Student: The target is a haloacid dehalogenase-like hydrolase from Sphingobacteriaceae: MKSYKEYPSDKNVFLFELDDILYPKKDYILQVYYLFSNFIEFTETTPDSKSLLSFMQKQYEEYGEDGMFDKIKEQFGLAEQYREKFGRIHVQAHLPLKLLLFPETTQLLQDLQDAGKNVAILTKGNPLEQLNKLKHIDWQGLDKGMKVYFIDELNFRNIEPISYIADEFRIQPEEIAIIE

The starting minibinder is: PSEALKKVKSAKGELSPEEFRKILRIAKKEGPEIVFEVIYYLLALHRPLEAKLELYDIIVEVVYDE

This is the structural model for those sequences.
Amino acid sequence: MKSYKEYPSDKNVFLFELDDILYPKKDYILQVYYLFSNFIEFTETTPDSKSLLSFMQKQYEEYGEDGMFDKIKEQFGLAEQYREKFGRIHVQAHLPLKLLLFPETTQLLQDLQDAGKNVAILTKGNPLEQLNKLKHIDWQGLDKGMKVYFIDELNFRNIEPISYIADEFRIQPEEIAIIE
Amino acid sequence: PSEALKKVKSAKGELSPEEFRKILRIAKKEGPEIVFEVIYYLLALHRPLEAKLELYDIIVEVVYDE
């Protein structure tokens, strides 16, 4: 991530992606997997939560989150009915631990606020899941005035994000710095 | 023709929490595809993080908990 000094002075709006830019995505995903593993052990007794969590963590670290429920079914024989719960917990998990900003991100946000620059989020993914992540970040007061845009919502409405955001801030698109 | 979509598409600015709940309840009666679309249009109306988090809480309450 660039420090504030490395940006041209004509950048007036700074657009941040969320996952692995503001905070480590694994800090959200592993807490979701922990909660799901405990739910399954409580409900079904087998697989036990430690085995299920260890499997999901290893699969996530090697391959990411894609197809995770199908991998759980293949490894443990988990019933298809739990697919809906697995999906729902990604959207509405109550995380036991706050999500912490990367130190260099915290410094950049502070410098941008001190310089009077505008900060906004432009993030891909399910907007409800992304909002749950934003809800759990320990912002340290750095979220003042922050606006949020969702790539999936803008795509649904057939809107090009950069021109749209520039228009809303009443700036030229060239004044936007993208941090992704 | 969706009543919920008509209401959210005709909105000029930010809606009150009560208006959100009403629109979402109408959308639930109309079906899951309407709920998805209404959520996207409601998200478009409110860009500040604080307003989006309030909307998120209402969506969870009405769509998932009711």

Tutor: However plausible they look, all structures and binding effects here are computed, not measured.

Student: Evaluate Y41R+L43F+Y56R: better, worse or equivalent? Binder Y41 touches target F156 and R157, and L43 touches target P127 and F150. Y56 lies against target L128, L131 and K135, hydrogen bonding to N132 and the V91 backbone.

Tutor: Predicted to be worse. R41 loses steady contact, while F43 adds target L128 and L131. R56 keeps the hydrogen bonds but brings positive charge near target K135. Repulsion and lost aromatic packing may both contribute.

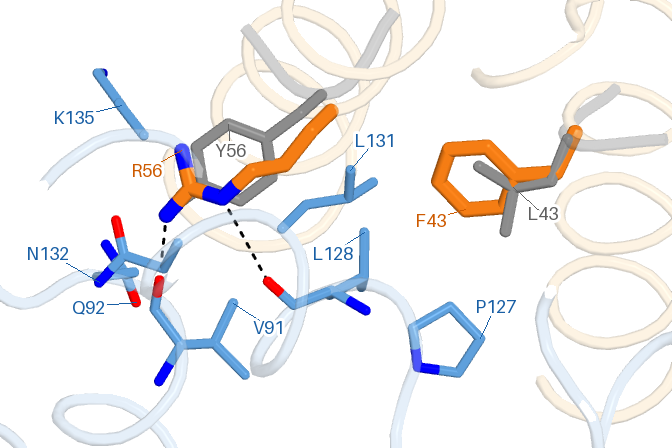
Y56R and L43F near target L128, L131 and K135, with old side chains gray, new ones orange and target residues blue. Each close-up shows one of several predicted models, with close polar atoms joined by dashes; the discussion ignores those that don't recur across predictions.

Student: I need a binder at least as good as the parent sequence, still the start. Does L43E, replacing the leucine against target P127 and F150, clear that bar?

Tutor: No, it is predicted to fall far short. E43 retains only target F150. This nonpolar patch probably cannot compensate for stripping water from a carboxylate.

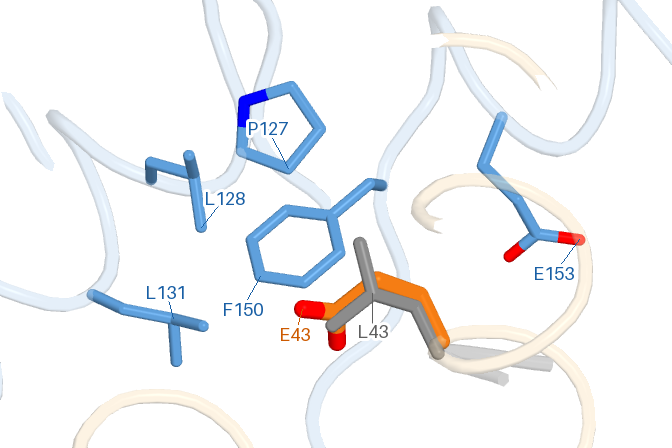
L43E near target P127 and F150.

Student: What's L49K likely to do? L49 nestles among target L134, W139 and V148, with a backbone hydrogen bond to M146.

Tutor: Likely diminish binding greatly, as the prediction cannot place the binder reliably. Burying a charge in that hydrophobic pocket is the probable cost.

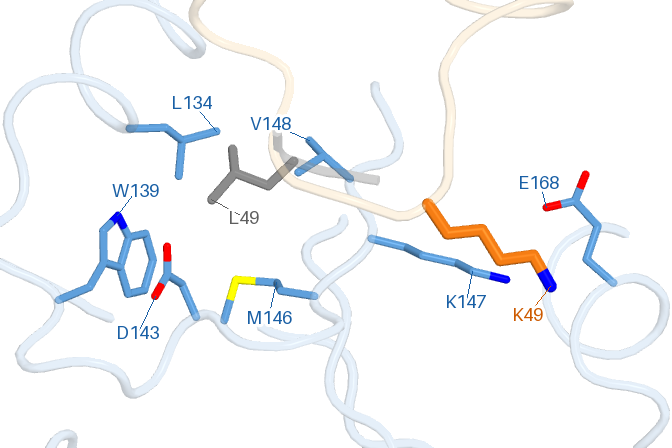
L49K overlaid on the earlier pose, near target L134, W139 and V148.

Student: Tell me whether E37Q, at a residue resting on target F156, affects binding.

Tutor: It doesn't appear to in the prediction. Q37 touches the same ring, so the charge seems dispensable. The parent sequence stays.

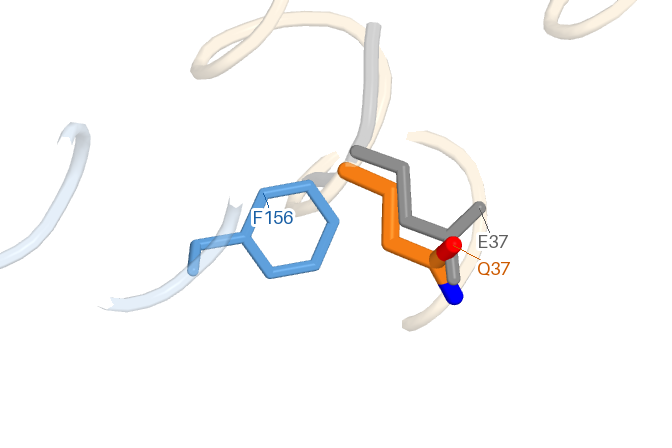
E37Q beside target F156.

Student: Evaluate L43K+R47V+Y64R. L43 meets target P127 and F150, and Y64 meets target R88, V91 and Q92. Loop residue R47 touches target K147 and Y149, pairs with E153, and hydrogen bonds to Y164 and the V148 backbone.

Tutor: A far worse predicted binder, with no dependable placement. Charge at binder position 43 is suspect, given L43E, but any of these swaps could contribute.

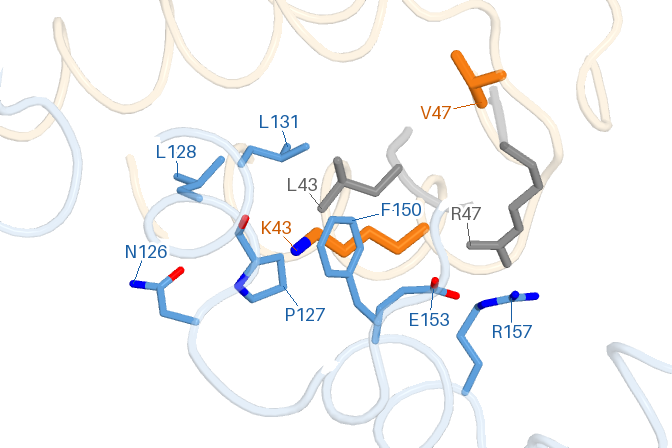
R47V and L43K overlaid on the earlier pose, near target P127, F150 and E153.

Student: Does F20V+E37D+D65N at least match the parent sequence? F20 has no stable target contact, E37 touches target F156, and D65 grazes target Q92.

Tutor: Yes, and it is predicted to surpass it, becoming the new parent sequence. The swapped positions contact the target as before, while binder R47 loses its contacts with target K147 and V148. None of that explains the gain.

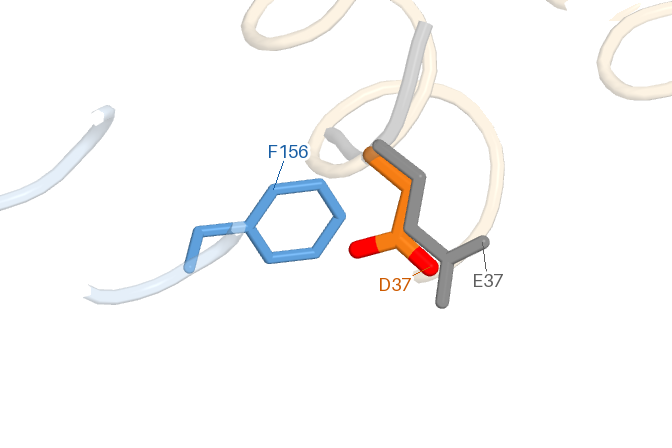
E37D beside target F156.

Student: What's D37Q likely to do? D37 also leans on target F156.

Tutor: Likely enhance binding, by the prediction, so it is carried forward. Q37 keeps that contact and binder F36 joins it. A longer, neutral side chain may suit the ring better than aspartate, although glutamine earlier only tied with glutamate.

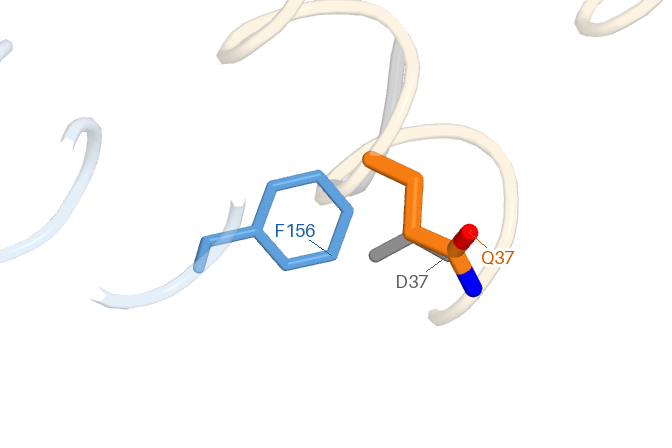
D37Q beside target F156.

Student: Tell me whether Y40N affects binding. Y40 spans target P127, D152, E153 and F156.

Tutor: It isn't predicted to, and Y40 stays. N40 still reaches target E153 and F156, which may be enough.

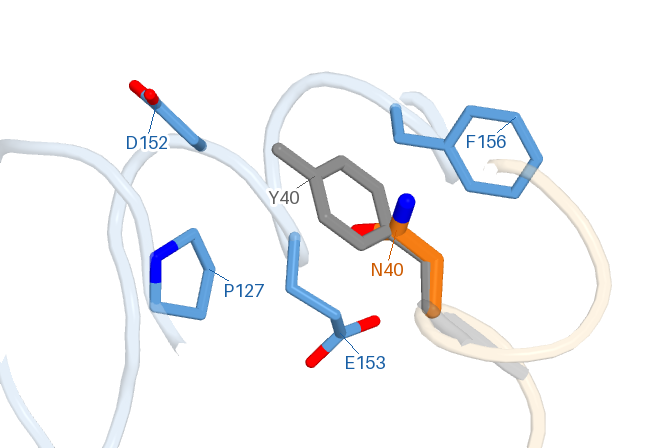
Y40N near target P127, D152, E153 and F156.

Student: Evaluate Q37E+R47T+Y64F. Q37 touches target F156, R47 now forms a salt bridge with target E168, and Y64 touches target R88, V91, Q92 and L128.

Tutor: Equivalent as modelled, so not adopted. E37 keeps target F156, and F64 keeps only target L128. T47 trades the salt bridge for target K147, Y149 and a backbone hydrogen bond with V148. Gains and losses may cancel.

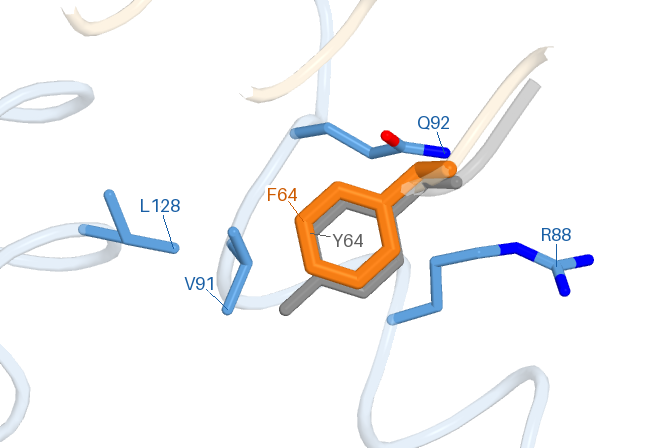
Y64F near target R88, V91, Q92 and L128.

Student: L53 lies against target L131 and K135. Is L53Y at least as good as the parent sequence?

Tutor: Yes, a predicted match, though it isn't kept. Y53 adds target L134, but binder L49 loses that contact and its hydrogen bond to target M146, perhaps an even exchange.

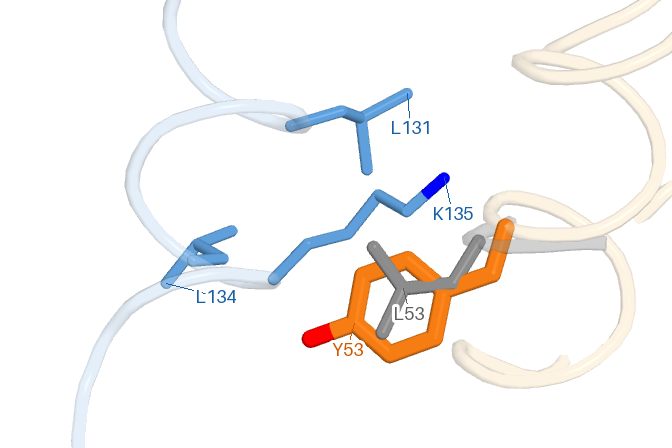
L53Y near target L131, L134 and K135.

Student: What's A44Y+K52W+Y64D likely to do? A44 touches target R157; K52 touches target L131, V148 and F150; Y64 touches target R88, V91, Q92 and L128.

Tutor: Binding is expected to drop sharply, and no trustworthy bound arrangement emerges. The new rings may crowd the interface while aspartate removes aromatic packing, but their effects can't be separated.

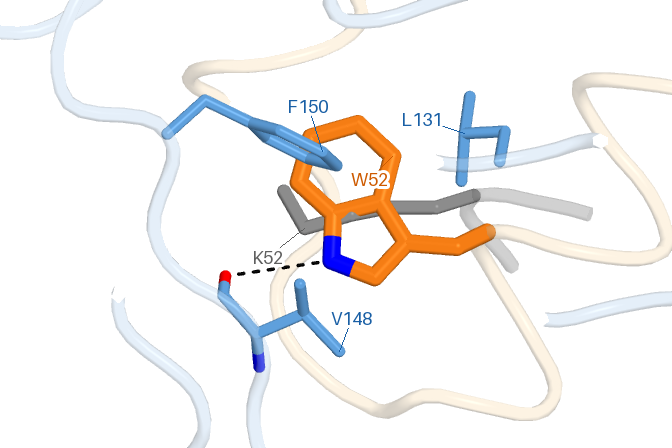
K52W near target L131, V148 and F150.

Student: Tell me whether I39T+L49V+I59M matters. Both isoleucines touch target L128, while L49 touches target L134 and V148 and bonds to the M146 backbone.

Tutor: It seems to: predicted binding weakens. T39 and M59 still meet target L128, but V49 keeps only target V148, and binder F36 leaves target F156. Valine may be too short for the pocket, though the other swaps could share the blame.

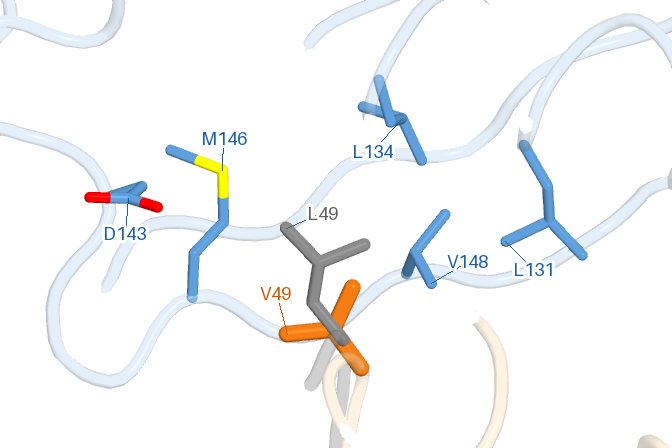
L49V near target L134, M146 and V148.

Student: Evaluate V60K, where the valine touches target Q92.

Tutor: A worse binder, as computed. K60 keeps that contact but sits near target K135, so the positive charges probably repel.

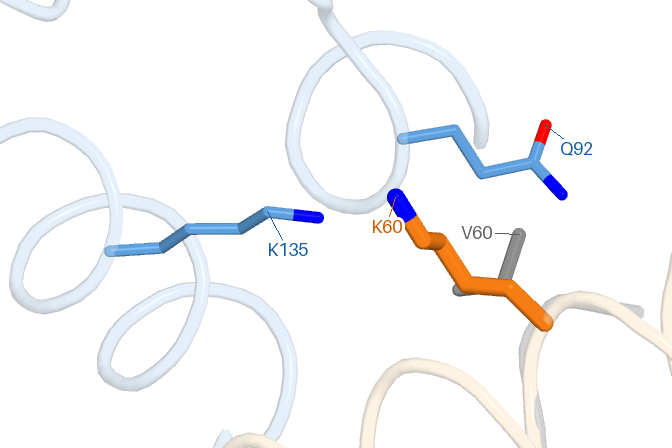
V60K near target Q92 and K135.

Student: K52 lies across target L131, V148 and F150. Does K52A meet the bar set by the parent sequence?

Tutor: Yes, and it exceeds it in the prediction, becoming the parent sequence. A52 only brushes target L131 and V148. Binder R47 gives up target E168 and regains K147, Y149 and the V148 backbone bond, while binder Y41 and A44 lose some packing. Removing a charge from a hydrophobic surface may outweigh those losses.

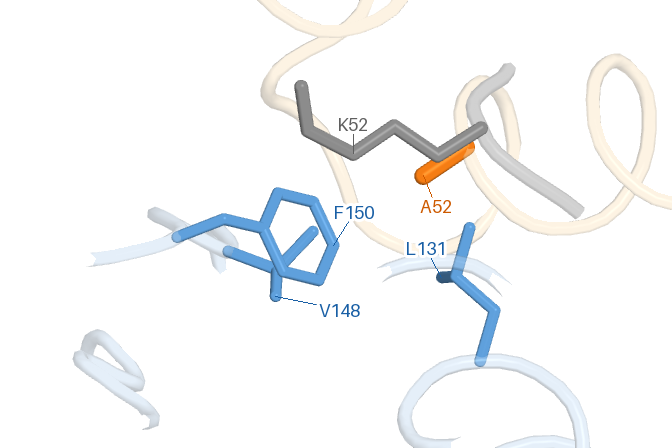
K52A near target L131, V148 and F150.

Student: What's R47K likely to do? R47 now pairs with target E153, touches K147 and Y149, and hydrogen bonds to V148 and Y164.

Tutor: Likely nothing, says the prediction, so arginine stays. K47 preserves the hydrogen bonds and pairs with target E168 instead, apparently a comparable arrangement.

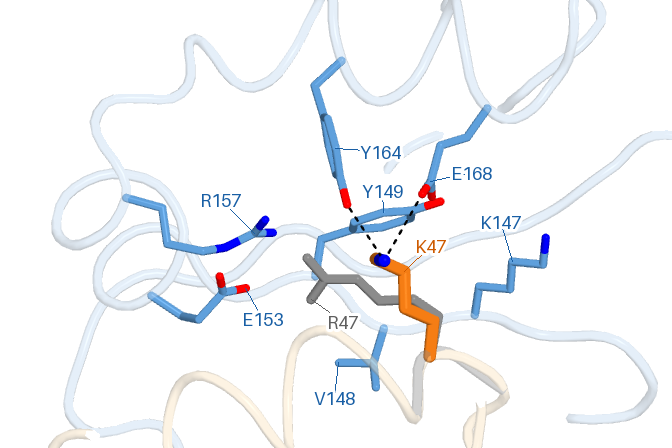
R47K near target V148, E153, Y164 and E168.

Student: Tell me whether A44G affects binding. A44 now just skims target E153, R157 and Y164.

Tutor: No effect is predicted, and alanine stays. G44 skims the same residues, and binder L43 gains target E153. The methyl group probably contributes little.

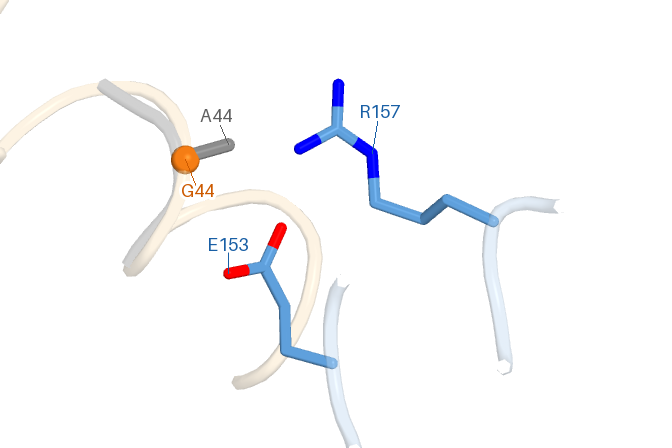
A44G near target E153 and R157.

Student: Evaluate A51S, at a position with no lasting target contact.

Tutor: Predicted to be equivalent, and not retained. Serine doesn't engage the target either, which is presumably why.

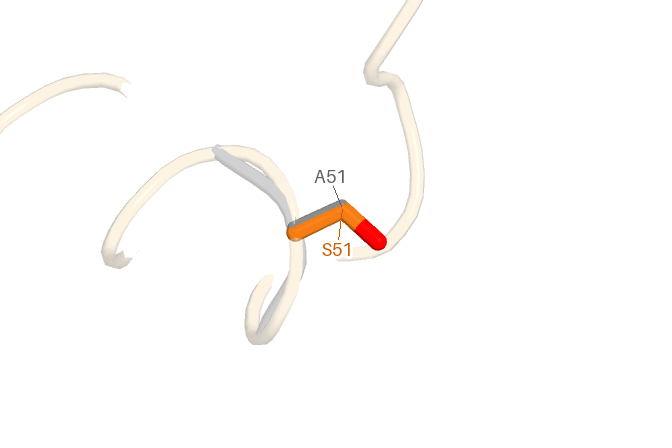
A51S, with no target residue near enough to draw.

Student: Y64 now touches target Q92 and L128. Does Y64F keep up with the parent sequence?

Tutor: Yes, it matches it in the prediction, without replacing it. F64 keeps both contacts and adds target V91, so the hydroxyl seems unnecessary.

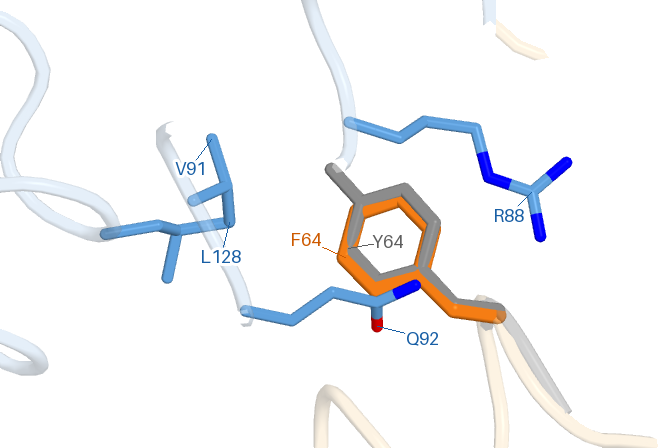
Y64F near target V91, Q92 and L128.

Student: Which design is best overall?

Tutor: The one carrying F20V+E37Q+K52A+D65N, predicted to bind far better than the start: PSEALKKVKSAKGELSPEEVRKILRIAKKEGPEIVFQVIYYLLALHRPLEAALELYDIIVEVVYNE

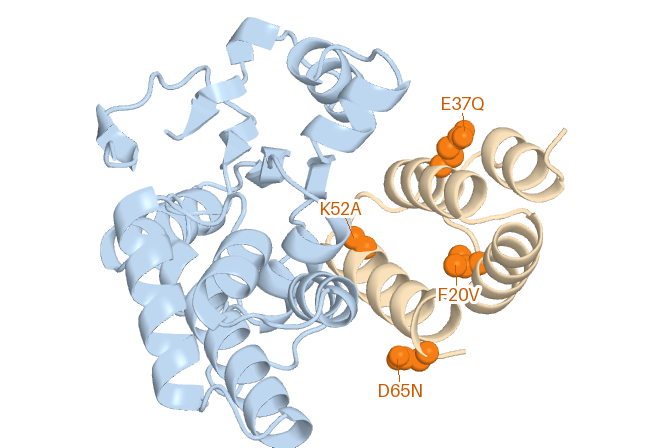
The final complex, with the target pale blue, the binder pale orange and side chains differing from the start as orange spheres.

Student: What does this target want from a binder?

Tutor: The predictions favor a hydrophobic center: binder L43 against target P127 and F150, and L49 in the pocket by target L134 and W139. At neighboring binder position 52, alanine beats lysine. Binder Y56 packs and hydrogen bonds around target N132, I39 and I59 cover target L128, and D57 pairs with target K135, though no variant isolates these.

The edges look more forgiving. Glutamine suits binder position 37 beside target F156, position 40 accepts asparagine, 47 takes arginine or lysine, and 64 takes tyrosine or phenylalanine. The predictions argue against glutamate at 43, lysine at 49 and positive charge near target K135. More tentatively, they disfavor shortening 49 or adding large rings at 44 and 52.